Researcher: How does a nanobody grip a site where acidic side chains surround exposed aromatic rings? This one belongs to a DUF3263 domain-containing protein from Nocardioides.

Target: MEAITEGLTEFDREILELERQWWKYPAAKESAIRERWDISATRYYQLLNVLIDRPEALEYDPMLVRRLHRVRDARRDRRSQDRALST

Starting nanobody: QVQLVESGGGLVQAGGTLKLSCAASGSIVRMNPAAWYRQAPGKQRELVASIRSGRPPEYADSVKGRFTISKDNAENTLYLRMNSLKPEDTAVYYCKALIETLYGVEYYWGQGTQVTVSS

Predicted complex (target, then binder):
Amino acid sequence: MEAITEGLTEFDREILELERQWWKYPAAKESAIRERWDISATRYYQLLNVLIDRPEALEYDPMLVRRLHRVRDARRDRRSQDRALST
Amino acid sequence: QVQLVESGGGLVQAGGTLKLSCAASGSIVRMNPAAWYRQAPGKQRELVASIRSGRPPEYADSVKGRFTISKDNAENTLYLRMNSLKPEDTAVYYCKALIETLYGVEYYWGQGTQVTVSS
């Protein structure tokens, strides 16, 4: 491992690998996160949100990272549309 | 800064007992999961035992019944009690833990402690 070009940490990779899995229910995903790492869902999503904006994450799994960006963007657009409709 | 420091290794005769410790230093919110690995000369590092909150410990088949992993959360210290040691247990033993601080969550490794079991 090069000190000046360090890629994703092992934990970063584990997060992305968990995101690759199909989760039928959000509660099941959050239970798995707590069971596996004993971190809150809020903490997990904070970490994930920062991780997927890093160039190293895109390099590691471009299809996953682009998908996660699209999901986040779609949520953002729905919230903006909902606020506009309620005015 | 966070460090994991192993101790308790050494030379012991077959059939003997050792207790390894791995102390975490620094400002730590949580240390979980945690595990012991070992690496014998010329072999790949292998999982020996692991522990995480709310679940029973897990062990490699080669050490079941002989080794016991435990953790003291108040002291942020991981232990491995090794009974009935065999020459095949000779290795450098490493602790590994996922550590949460106020600034992030990351895996850390200790530098290792040598265990040598003579016949």

Modeller: It must cover greasy surface without leaving buried charges unpaired. Initially, binder P33, L98, V105 and Y107 cover target F11 and W37, while binder R30, R55, K96 and E100 form salt bridges with target D38, E35, E10 and R43, respectively. Numbering is sequential along each chain, not an antibody scheme. All structures and binding effects here are computed, and none has been tested experimentally.

Researcher: With that design as the reference, where does the T101W, Y107K variant stand?

Modeller: Far behind in predicted binding, with no reliable placement on the target. In the reference's CDR3, the T101 backbone hydrogen-bonds to target R43, and Y107 lies against target E10, F11 and E14, hydrogen-bonding to E14. Lysine suits those acids but probably cannot replace the ring, though either change could be responsible.

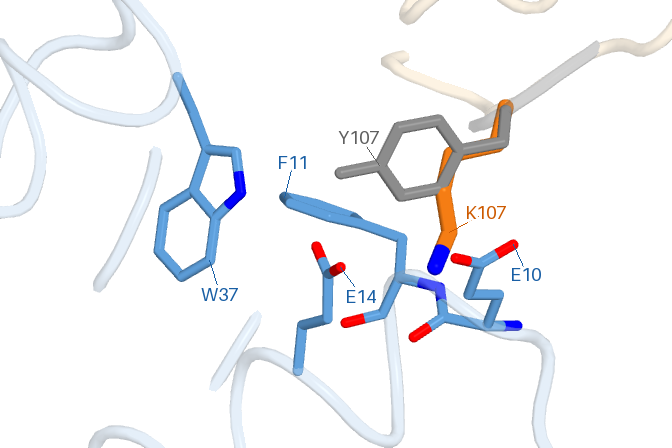
Y107K overlaid on the reference pose, with the old side chain gray, the new one orange, and target E10, F11, E14 and W37 blue. The close-ups each come from a single predicted structure, whose polar contacts are dashed; the discussion ignores those that don't recur across predictions.

Researcher: Are R52E and L98W expected to increase affinity?

Modeller: No; a large decrease is expected, and the binding geometry is uncertain. CDR2's R52 only grazes target E35 and R36, whereas CDR3's L98 nestles against target F11 and W37. Tryptophan may crowd those rings, or glutamate may repel E35.

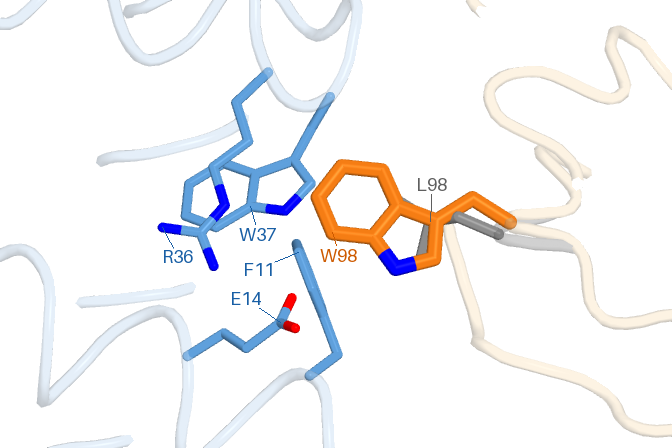
L98W overlaid on the reference pose, beside target F11 and W37.

Researcher: Would swapping in R30T and L98P improve our hit?

Modeller: No, a major predicted setback, with no dependable fit. Threonine cannot reproduce the salt bridge from CDR1's R30 to target D38, and proline could distort CDR3 where leucine meets the aromatic patch.

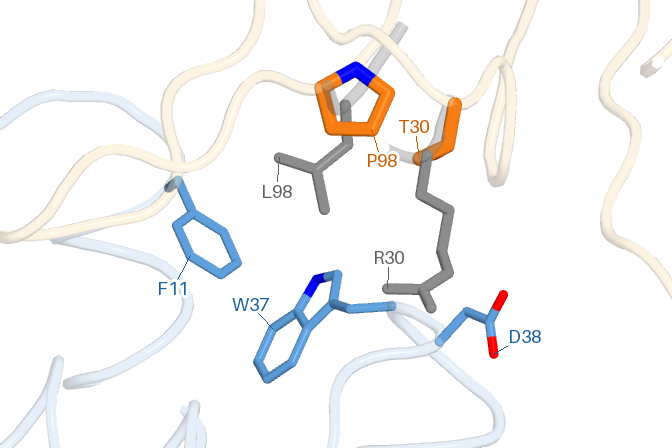
R30T and L98P overlaid on the reference pose, with target F11, W37 and D38.

Researcher: Where does V105I with Y107F stand?

Modeller: Behind the reference, as modelled. Binder residue 105 keeps target F11 but loses L47, and phenylalanine retains the ring contacts without the hydrogen bond to target E14. Binder N32 also leaves target D38, and T101 loses its bond to target R43.

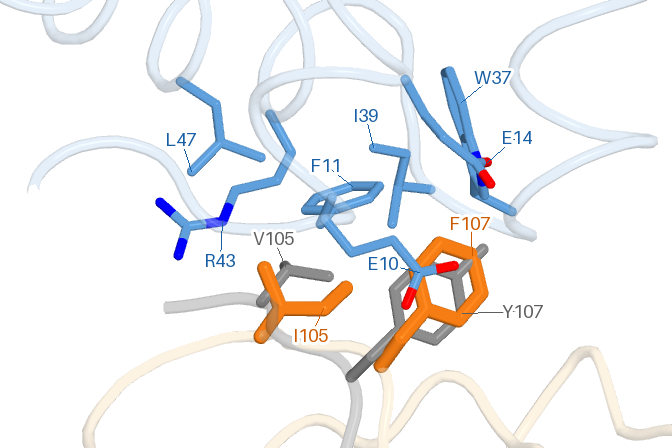
Y107F and V105I, with target F11, E14, R43 and L47.

Researcher: Is V105I alone expected to increase affinity?

Modeller: No; little change is expected, so the reference stays. Isoleucine again keeps target F11 and loses L47, while the binder's T101 bond and R30 salt bridge disappear. Those losses seem tolerable, which implicates Y107F in the preceding pair.

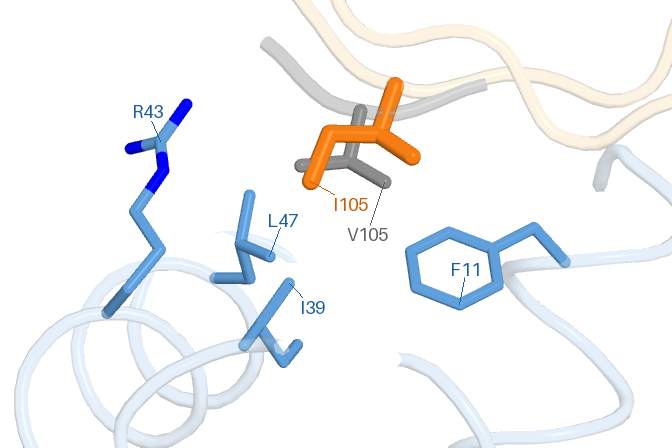
V105I beside target F11 and L47.

Researcher: Would R30Y improve our hit?

Modeller: No, a large setback is predicted. Tyrosine keeps the hydrogen bond to target D38's backbone but loses the packing and salt bridge. Binder N32 and T101 lose their contacts, while R52 gains a bond to target E35's backbone. Since V105I sheds the same bridge harmlessly, that loss alone is a poor explanation.

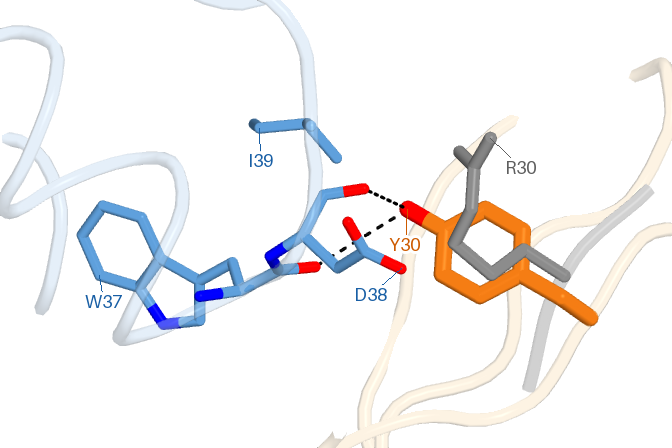
R30Y near target W37, D38 and I39.

Researcher: How does L102R compare with the reference?

Modeller: About level in predicted binding, and not adopted. Either side chain at this CDR3 position only skims target R43, perhaps too loosely for the added charge to matter.

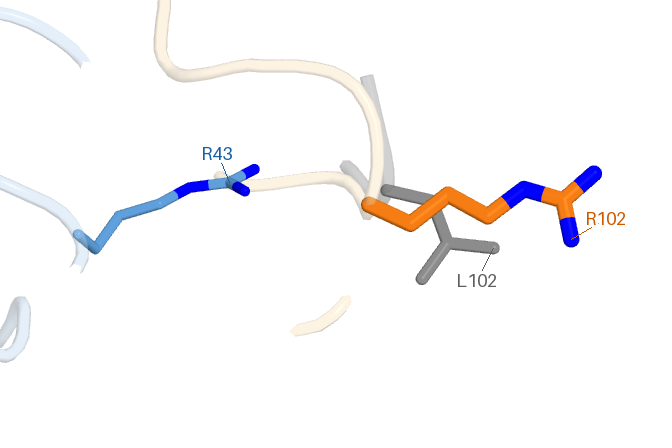
L102R beside target R43.

Researcher: Should L102F increase affinity?

Modeller: No; essentially no change is expected. The fleeting contact becomes a hydrogen bond from the binder's backbone to target R43, without evident benefit. Leucine stays.

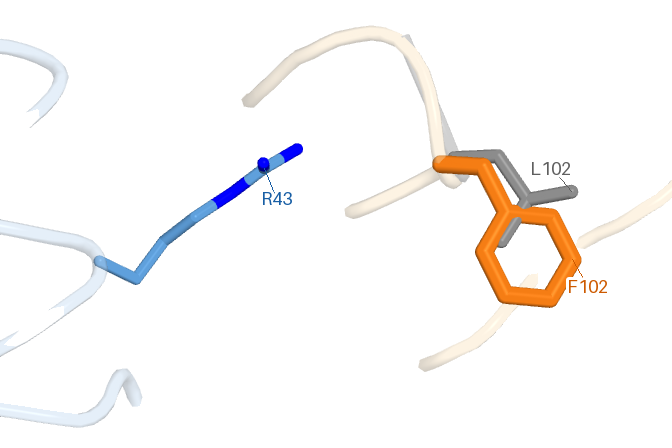
L102F beside target R43.

Researcher: Would R55K with Y107N be an upgrade?

Modeller: No, a severe predicted setback, with no trustworthy arrangement of the complex. Lysine keeps the charge that CDR2's R55 offers target E35, but asparagine removes the ring covering target E10, F11 and E14. The ring is the likelier loss, though the changes aren't separated here.

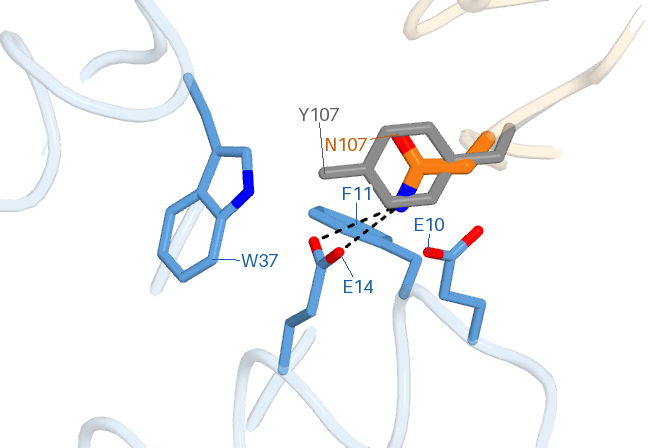
Y107N with target E10, F11, E14 and W37.

Researcher: Where do L98I and V105W leave us?

Modeller: Far behind in predicted binding, without a convincing docked structure. Both original side chains touch target F11. Branching nearer the backbone at 98, or much greater bulk at 105, could spoil that fit despite remaining hydrophobic.

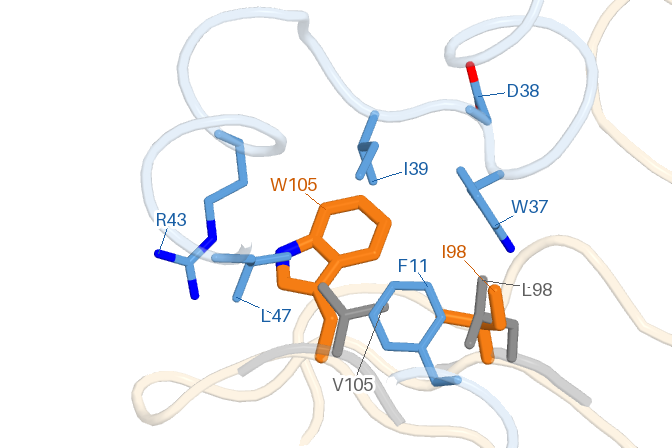
V105W and L98I, with target F11, W37 and L47.

Researcher: Are P33A and E106Q expected to increase affinity?

Modeller: Yes, an increase is expected, and this becomes the reference. CDR1's A33 still touches target W37, and its backbone now hydrogen-bonds to target D38, plausibly because alanine has the amide hydrogen proline lacks. Q106 remains peripheral but removes a negative charge near an acidic surface, so either change may help. Binder R52, S53 and Y107 gain contacts with target R36, D38 and W37, respectively, while binder R30 loses its packing and salt bridge.

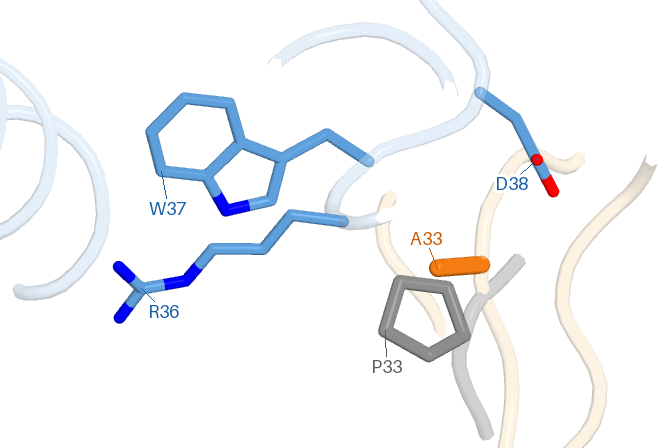
P33A beside target R36, W37 and D38.

Researcher: Would adding R30N and R52W improve our hit?

Modeller: No, a large predicted setback. Binder residues 30 and 33 both lose hydrogen bonds to target D38. Tryptophan bonds to target E35's backbone in place of arginine's packing against E35 and R36, and its bulk may disturb the neighbouring loop.

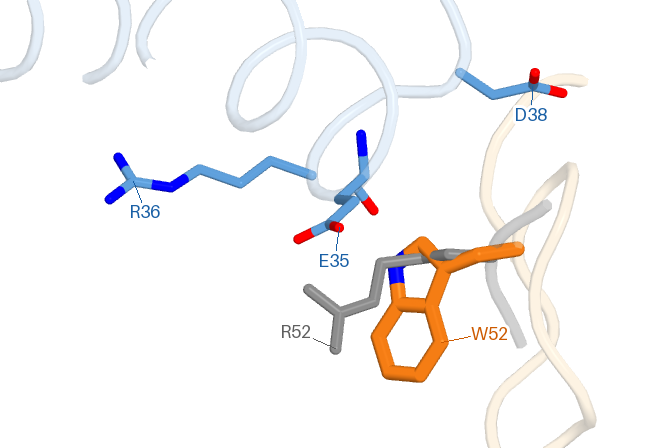
R52W near target E35, R36 and D38.

Researcher: Where does R52S stand?

Modeller: Ahead in predicted binding, making it the new reference. Serine trades arginine's packing for hydrogen bonds to the backbone of target R34 and E35. Binder A33 now pairs backbone to backbone with target W37, R55 bonds to target E35's backbone, and framework K71 forms a salt bridge with target D38. The binder's A33 and S53 backbones release D38. A smaller residue apparently lets the chains settle closer.

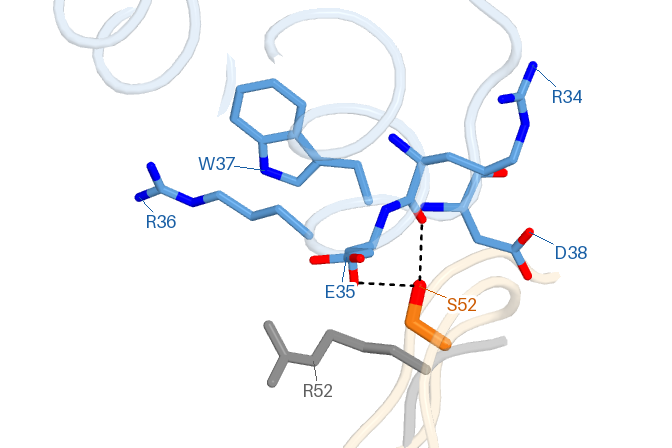
R52S alongside target R34 through D38.

Researcher: Should S52N with K96E increase affinity?

Modeller: No; a large decrease is expected. Asparagine keeps the bond to target E35's backbone but loses the one to R34. K96E replaces a salt bridge to target E10 with two neighbouring negative charges, a plausible penalty, though not an isolated one.

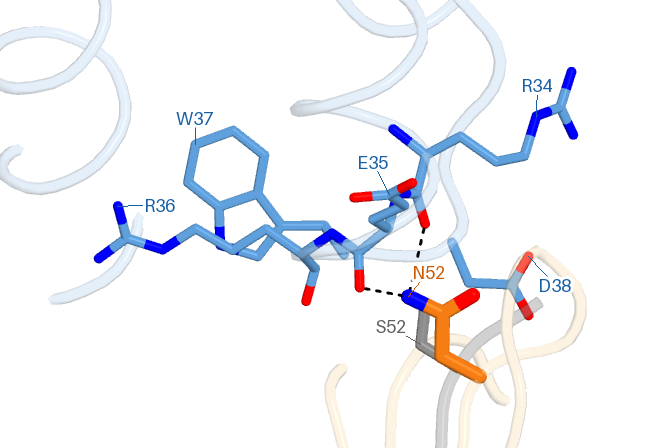
S52N alongside target R34 through D38.

Researcher: Would N32H with Y107F improve our hit?

Modeller: Yes, a predicted improvement, and both are carried forward. Where CDR1's asparagine makes only glancing contact, histidine rests against target D38 and I39 and hydrogen-bonds to D38's backbone. F107 keeps the ring contacts but gives up bonds to target E14 and W37. Histidine may drive the gain, but no variant tests it alone.

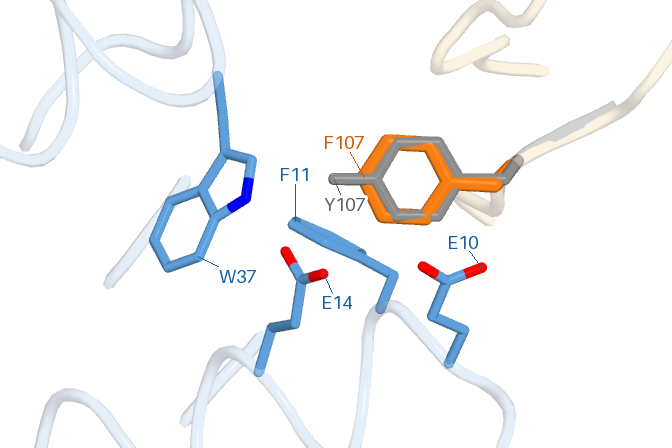
Y107F with target E10, F11, E14 and W37.

Researcher: How does A33G with F107W compare?

Modeller: Level with the reference, as modelled, so neither is kept. Glycine preserves the backbone bond to target W37 but loses the packing. Tryptophan reaches W37 and hydrogen-bonds to target E14, so gains and losses may cancel.

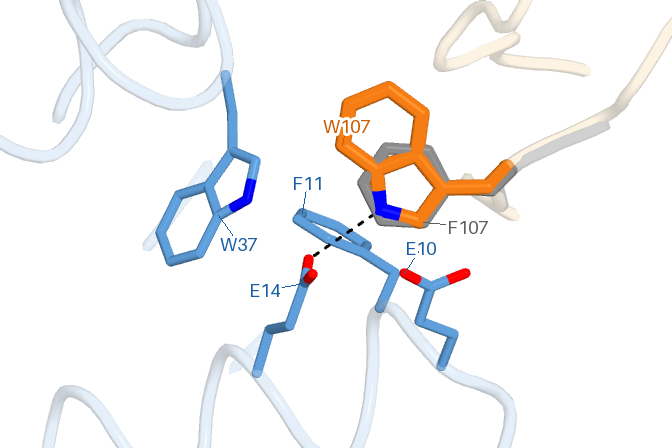
F107W with target E10, F11, E14 and W37.

Researcher: Is A33S expected to increase affinity?

Modeller: No; it should be about unchanged by prediction, and alanine stays. Serine retains both interactions with target W37 and adds a bond to target R36's backbone, which may only repay the cost of taking its hydroxyl out of water.

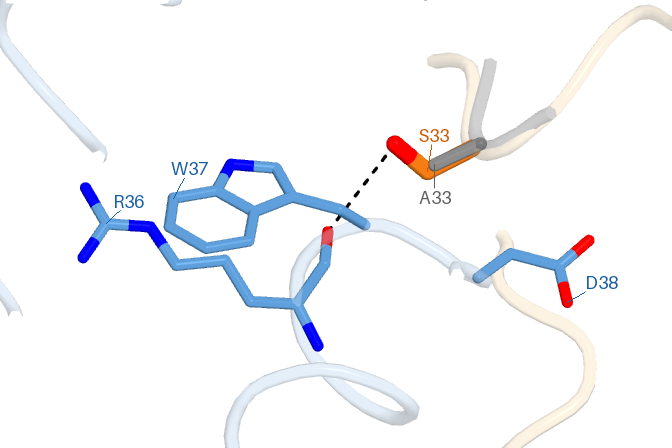
A33S beside target R36, W37 and D38.

Researcher: Would R55K improve our hit?

Modeller: No, it's predicted to be a lateral change, so arginine stays. Lysine still lies against target E35 but loses the hydrogen bond to its backbone, suggesting that bond contributes little.

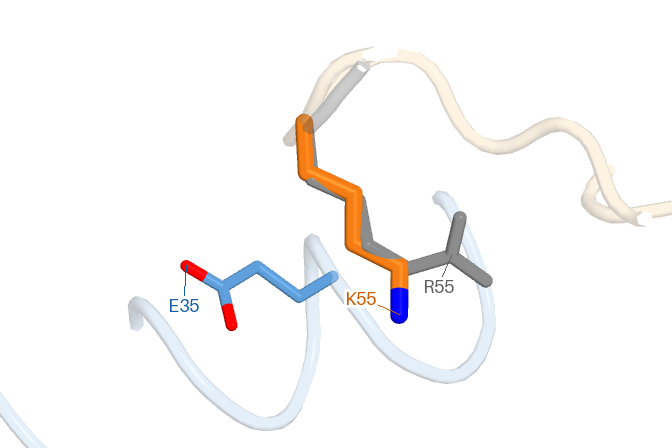
R55K beside target E35.

Researcher: Where does G54R stand?

Modeller: Behind the reference in predicted binding. This CDR2 glycine hardly meets target R34 and E35, whereas arginine presses against R34, probably incurring repulsion. Binder S52 also loses a bond to target D38's backbone.

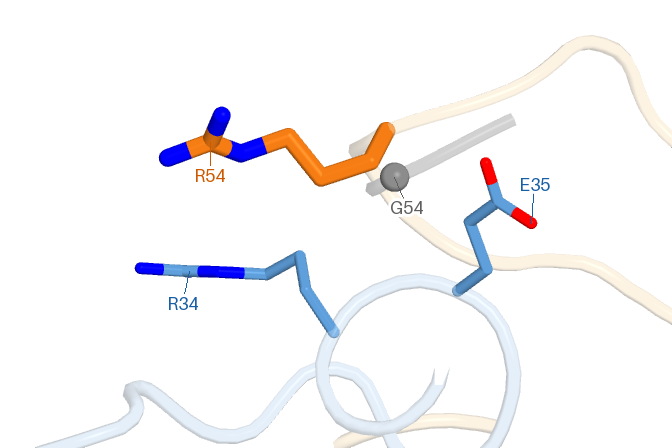
G54R near target R34 and E35.

Researcher: Which design comes out best overall?

Modeller: The one carrying N32H, P33A, R52S, E106Q and Y107F. It is predicted to bind far better than the start, with a confidently modelled interface.

Its sequence: QVQLVESGGGLVQAGGTLKLSCAASGSIVRMHAAAWYRQAPGKQRELVASISSGRPPEYADSVKGRFTISKDNAENTLYLRMNSLKPEDTAVYYCKALIETLYGVQFYWGQGTQVTVSS

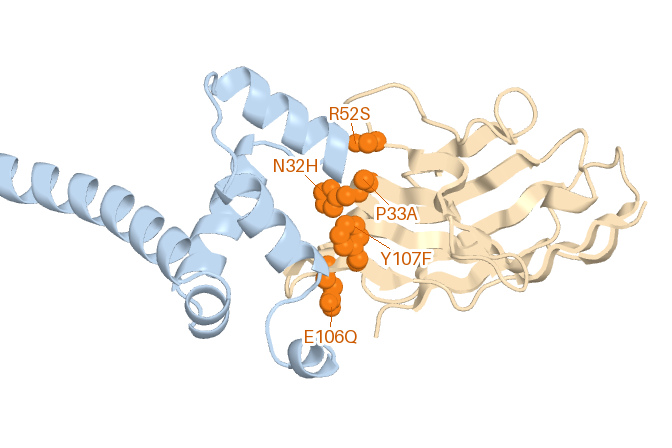
The whole final complex, with the target pale blue, the binder pale orange, and side chains that differ from the start as orange spheres.

Researcher: What does this target want from a binder?

Modeller: The predictions favor a close fit along target R34 to I39. That means a small residue with a free backbone amide at binder position 33, serine at 52 to bond with the target's backbone, and probably histidine at 32. Over target F11 and its neighbours, they favor binder leucine at 98, a modest aliphatic side chain at 105 and an aromatic ring at 107. Around that patch, binder K71, K96 and E100 complement target D38, E10 and R43, while position 55 accepts arginine or lysine beside target E35.

They argue against placing like charges near target E10 or R34. Reshaping binder 98, putting tryptophan at 52 or 105, and removing the ring at 107 also look risky, although that evidence comes from paired changes. An extra hydrogen bond alone need not improve predicted binding.